Biochemist: How does a nanobody grip a patch of strands and loops where greasy side chains lie among backbone groups that need hydrogen-bond partners? The target is a Microviridae nonstructural protein, or possibly one domain of it.

Target: MIFKIFSVYDQKAECYLPPFYLPNRNVAVRTFQDSVNNPSHAFNHHPGDYVLVELGEFDDNSASFDIYPALKSLGTAFEYITKEGQPHESQ

Starting nanobody: QVQLVESGGGLVQPGGRLRLSCAASGFTSRILGMQWYRQSPGTERELVAAIRWSTGKTDYGDSVKGRFTISRDNAKTTVYLEMNSLKPEDTATYYCSAQRGVKNYWGRGTQVTVSS

Structural biologist: All structures and binding outcomes here are computed, not measured. Numbering is sequential along each chain, without an antibody scheme. Initially, the binder's CDR1 touches target L71, CDR2 gathers around target P69, and CDR3 reaches target Y9, Y16, V51, A70 and L71.

Biochemist: What's your best estimate: does T55->S/V102->A in the binder strengthen, weaken or preserve binding?

Structural biologist: Strengthens, by this estimate, so it becomes the running best. Binder A102 rests against target Y9 and V51 as valine did, while position 55 has no lasting contact either way. Binder R52 loses its hydrogen bond to target Y68's backbone, and binder Q99 leaves target A70. Alanine may fit more easily, but neither substitution is isolated.

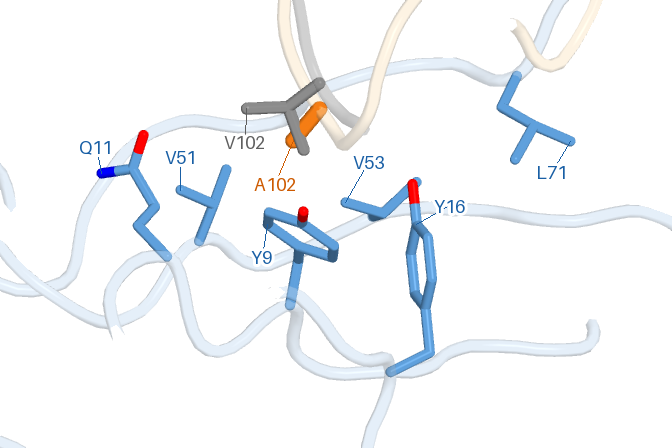
Binder V102->A near target Y9 and V51, with the old side chain gray, the new one orange and target residues blue. Dashes in these pictures mark polar contacts in a single prediction; the text follows the consensus of the predictions, so the two can differ.

Biochemist: Would T58->I/Q99->R be a gain or a loss for binding?

Structural biologist: A large predicted loss, with no reliable placement of the binder. Binder T58 only grazed target P69, whereas Q99 lay against target L71 and hydrogen-bonded to its backbone. A longer, charged arginine may disrupt that fit, though isoleucine could contribute.

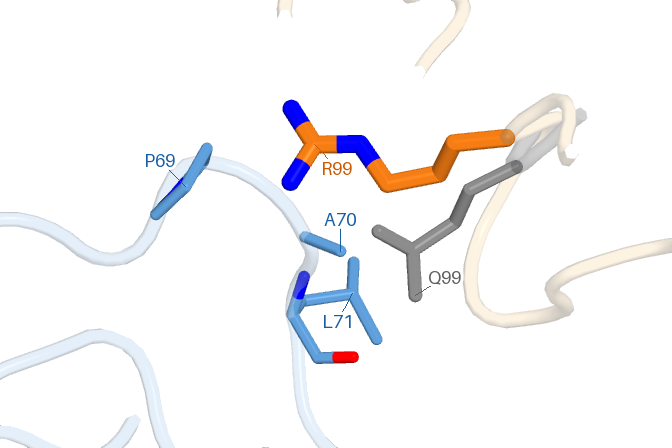
Binder Q99->R near target P69, A70 and L71.

Biochemist: True or false: R52->D would cost the binder some binding.

Structural biologist: True, much of its predicted binding is lost. Binder R52 leaned on target P69, and aspartate's position is uncertain. Its short, acidic side chain probably cannot replace arginine's long hydrocarbon stem against the proline ring.

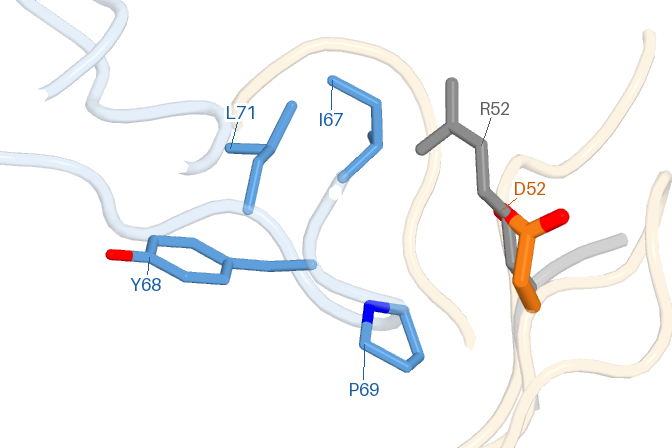
Binder R52->D near target I67, Y68 and P69.

Biochemist: I'm tempted to drop L32->I/A102->L from the panel. Would I miss a better binder?

Structural biologist: No, drop it; predicted binding declines sharply. In the running best, binder L32 touches target Y16, and A102 meets target Y9 and V51. The variant has no dependable arrangement; earlier branching at 32 or extra bulk at 102 might be responsible.

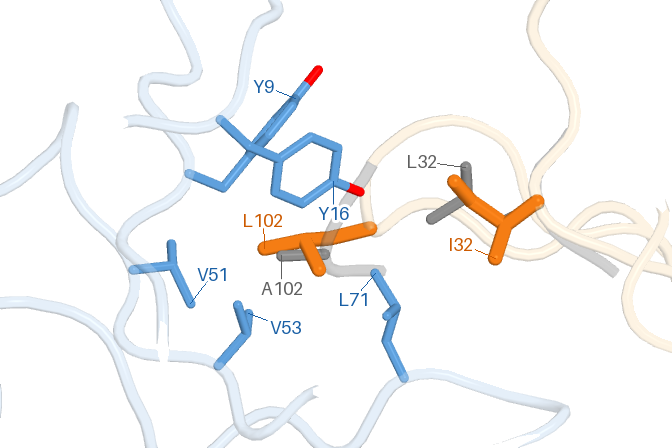
Binder L32->I/A102->L near target Y9, Y16 and V51.

Biochemist: Do you estimate that G101->F strengthens, weakens or preserves binding?

Structural biologist: Weakens, by this estimate. Binder F101 keeps glycine's backbone hydrogen bond to target Y16 and adds contact with target Y9. Binder R52 and Q99 regain their starting contacts, but binder A50 leaves target P69. The added contacts don't explain the decline; perhaps the loop needs glycine's flexibility.

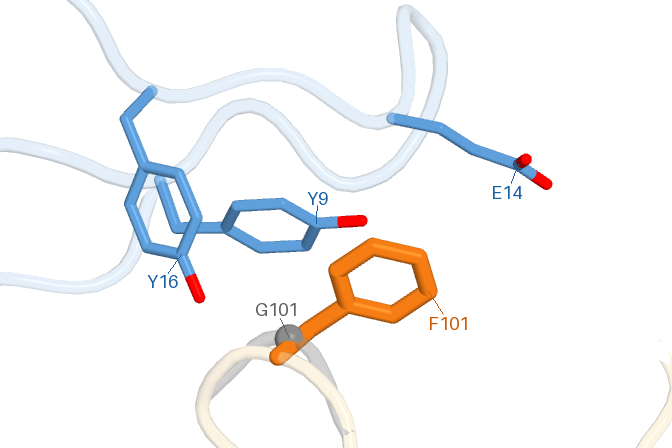
Binder G101->F near target Y9, E14 and Y16.

Biochemist: Is A50->V/A102->G a gain or a loss?

Structural biologist: A heavy computed loss, leaving the docking uncertain. Binder A50 touched target P69, and A102 touched target Y9 and V51. Valine may crowd the first spot, while glycine removes the methyl group from the second.

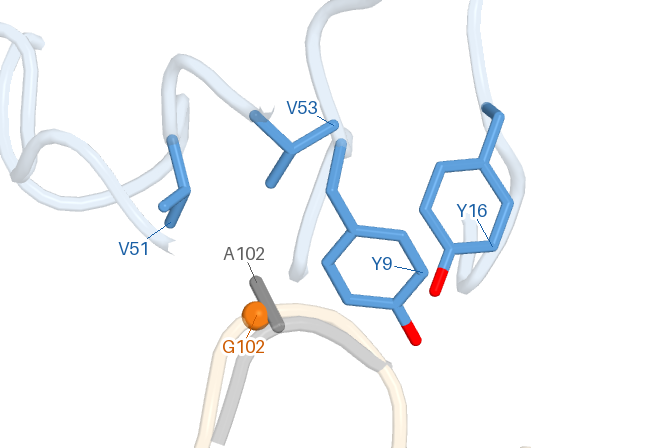
Binder A102->G near target Y9, V51 and V53.

Biochemist: True or false: A50->L/D59->E would sacrifice some binding.

Structural biologist: True, and the predicted cost is large. Binder A50 and D59 both sat against target P69. No trustworthy complex emerges, but lengthening both side chains plausibly overfills the space around that ring.

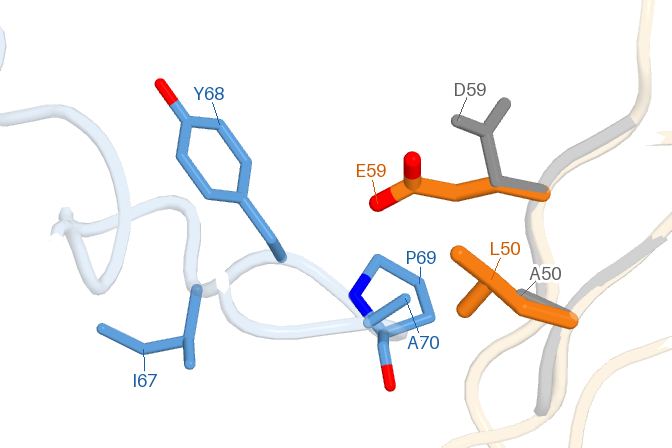
Binder A50->L/D59->E, laid onto the earlier design's pose, near target Y68, P69 and A70.

Biochemist: Would dropping A50->R mean missing a better binder?

Structural biologist: No, drop it; modelled binding falls steeply, and the binder cannot be placed reliably. Where binder A50 offered target P69 a methyl group, arginine probably brings too much bulk and a charge that is hard to bury.

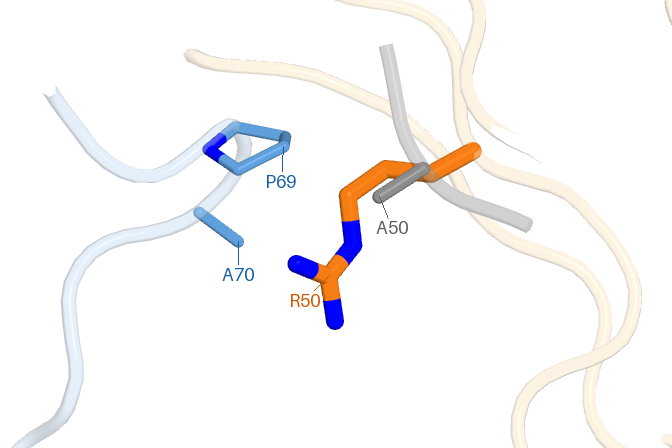
Binder A50->R near target P69 and A70.

Biochemist: And your estimate for A50->S/G101->H: stronger, weaker or unchanged?

Structural biologist: Far weaker, by this estimate, with no convincing bound arrangement. Serine puts a hydroxyl where binder A50 met target P69, and histidine adds a ring where binder G101's backbone bonded to target Y16. Either could hurt.

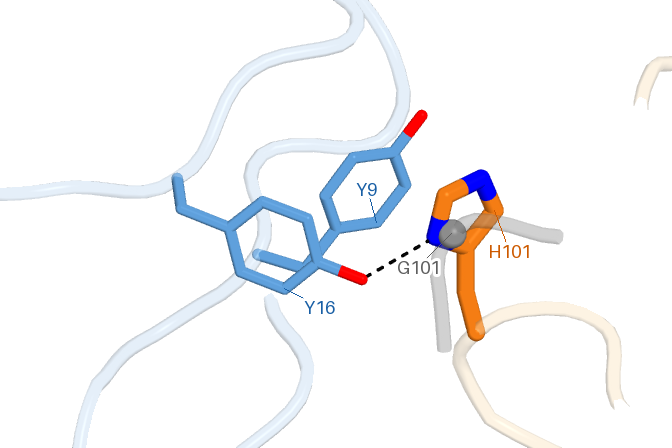
Binder G101->H near target Y9 and Y16.

Biochemist: Would L32->Y/G33->S be a gain or a loss?

Structural biologist: A predicted gain, and the new running best. Binder Y32 trades leucine's contact with target Y16 for one with L71, and hydrogen-bonds to target Y68's backbone. Binder S33 bonds to target P69's backbone, where glycine had no stable contact.

Binder R52 also gains a bond to target I67's backbone, and binder Q99 touches target A70 again. Meanwhile, binder A50 leaves target P69, and binder K57 loses its salt bridge to target D66. The new hydroxyls plausibly suit this loop's exposed backbone, though the credit belongs to the pair.

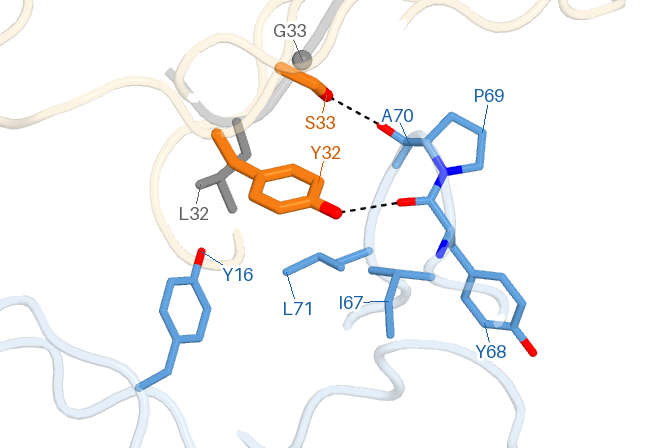
Binder L32->Y/G33->S near target Y68, P69 and L71.

Biochemist: True or false: Y32->M/A102->T would cost some binding.

Structural biologist: True; predicted binding drops greatly, and the new contacts are unclear. Methionine lacks the hydroxyl of binder Y32, which bonded to target Y68's backbone. Threonine brings a polar branch where binder A102 met target Y9 and V51. Both may matter.

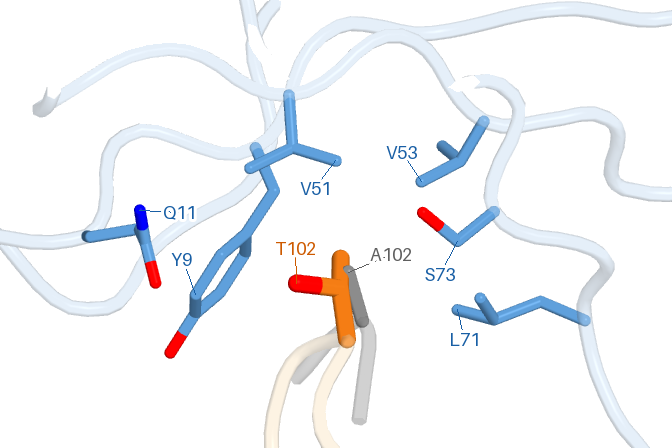
Binder A102->T near target Y9, V51 and V53.

Biochemist: I'm tempted to leave out T28->L/G101->N. Would I overlook a better binder?

Structural biologist: No, leave it out; computed binding declines. Binder position 28 makes no persistent contact either way. Binder N101 retains the backbone bond to target Y16, and both touches and hydrogen-bonds to target Y9. Binder K57 recovers its salt bridge to target D66, bonds to target I67's backbone and touches target P69. However, binder R52 loses its bond to I67, and binder Q99 leaves target A70. That exchange may be unfavorable, but the contacts alone don't settle it.

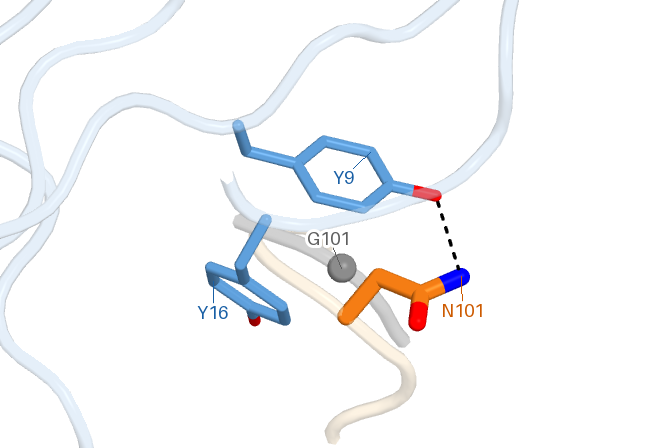
Binder G101->N near target Y9 and Y16.

Biochemist: Would you expect S33->Y/G101->D to strengthen, weaken or preserve binding?

Structural biologist: Weaken it greatly, by this estimate, leaving no credible docking. Tyrosine may be too big where binder S33 bonded to target P69's backbone. Aspartate adds charge and may constrain the loop where binder G101 bonded to target Y16.

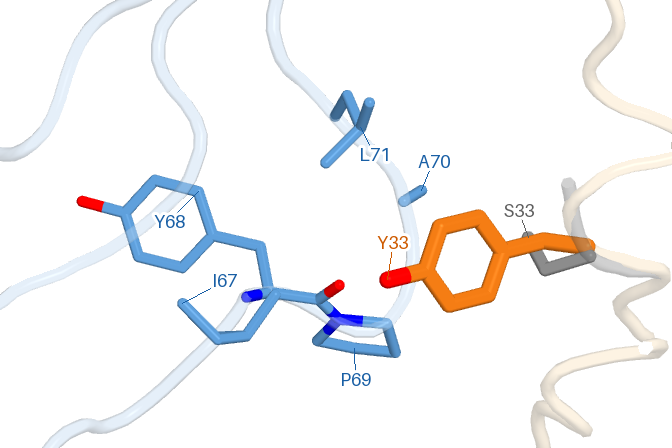
Binder S33->Y, laid onto the earlier design's pose, near target Y68, P69 and A70.

Biochemist: Gain or loss for R52->S/G101->I?

Structural biologist: A large modelled loss, with the binder's placement unresolved. Serine is probably too short to reach target I67's backbone as binder R52 did, and branched isoleucine may distort the backbone that binder G101 presented to target Y16.

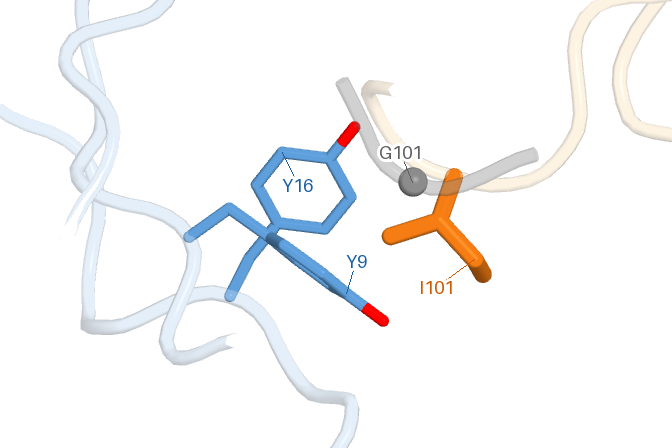
Binder G101->I near target Y9 and Y16.

Biochemist: True or false: Q99->N would give up some binding.

Structural biologist: True, some predicted binding is lost. Binder N99 still touches target L71 and bonds to its backbone, but lacks glutamine's contact with target A70. Both carry an amide, so glutamine's extra methylene seems to provide useful reach.

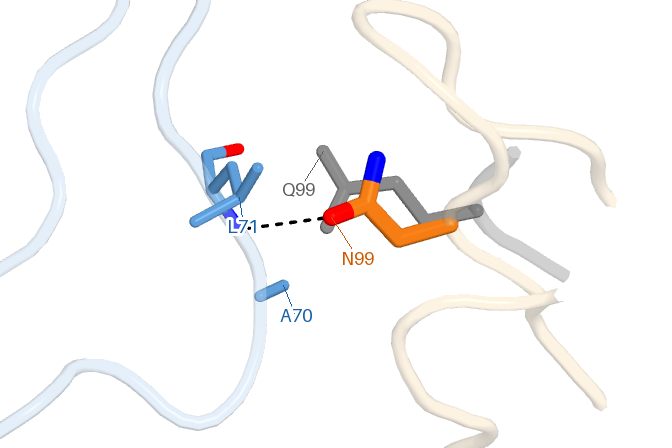
Binder Q99->N near target A70 and L71.

Biochemist: If I drop R100->Q from the panel, would I miss a better binder?

Structural biologist: Yes, keep it; it is predicted to bind better and becomes the running best. Neither residue at binder position 100 steadily touches the target, and binder Q99 loses contact with target A70, so the contacts don't explain the gain. Removing a positive charge might help indirectly.

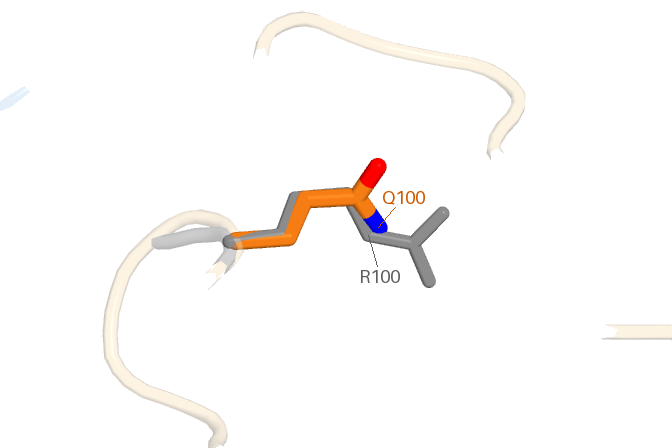
Binder R100->Q, with no target residue close enough to be drawn.

Biochemist: Which design comes out best overall?

Structural biologist: The one carrying L32->Y/G33->S/T55->S/R100->Q/V102->A. Its predicted binding is far better than the starting design's, with moderate confidence in the modelled interface.

Final nanobody: QVQLVESGGGLVQPGGRLRLSCAASGFTSRIYSMQWYRQSPGTERELVAAIRWSSGKTDYGDSVKGRFTISRDNAKTTVYLEMNSLKPEDTATYYCSAQQGAKNYWGRGTQVTVSS

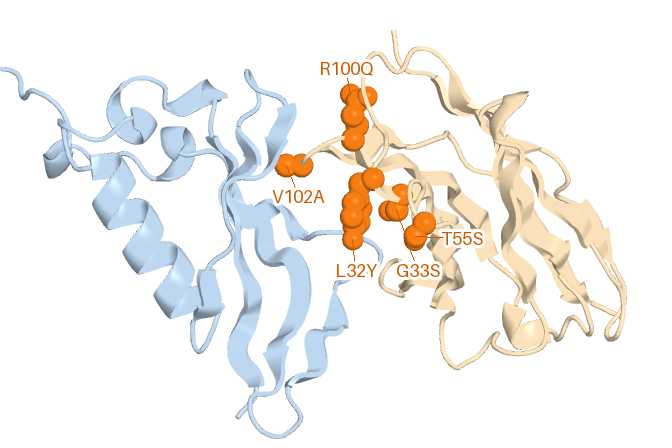
The whole final complex, with the target pale blue, the binder pale orange and side chains that differ from the start as orange spheres.

Biochemist: So what does this target want from a binder?

Structural biologist: The predictions favor hydrogen bonds to the target's backbone: binder R52 to I67, Y32 to Y68, S33 to P69 and Q99 to L71. That suggests a long donor at 52, an aromatic hydroxyl at 32, a small hydroxyl at 33 and the longer amide at 99. Around those bonds, binder Y32 and Q99 cover target L71, binder Q35 meets target A70, and binder D59 meets target P69.

They also favor small residues in CDR3, with glycine at 101 bonding through its backbone to target Y16 and alanine at 102 against target Y9 and V51. Next door, neutral glutamine is preferred to arginine at 100.

They argue against aspartate at binder 52, replacing binder G101, or enlarging binder A50 or A102, although much of that evidence comes from paired substitutions. Extra contacts alone do not assure better predicted binding here.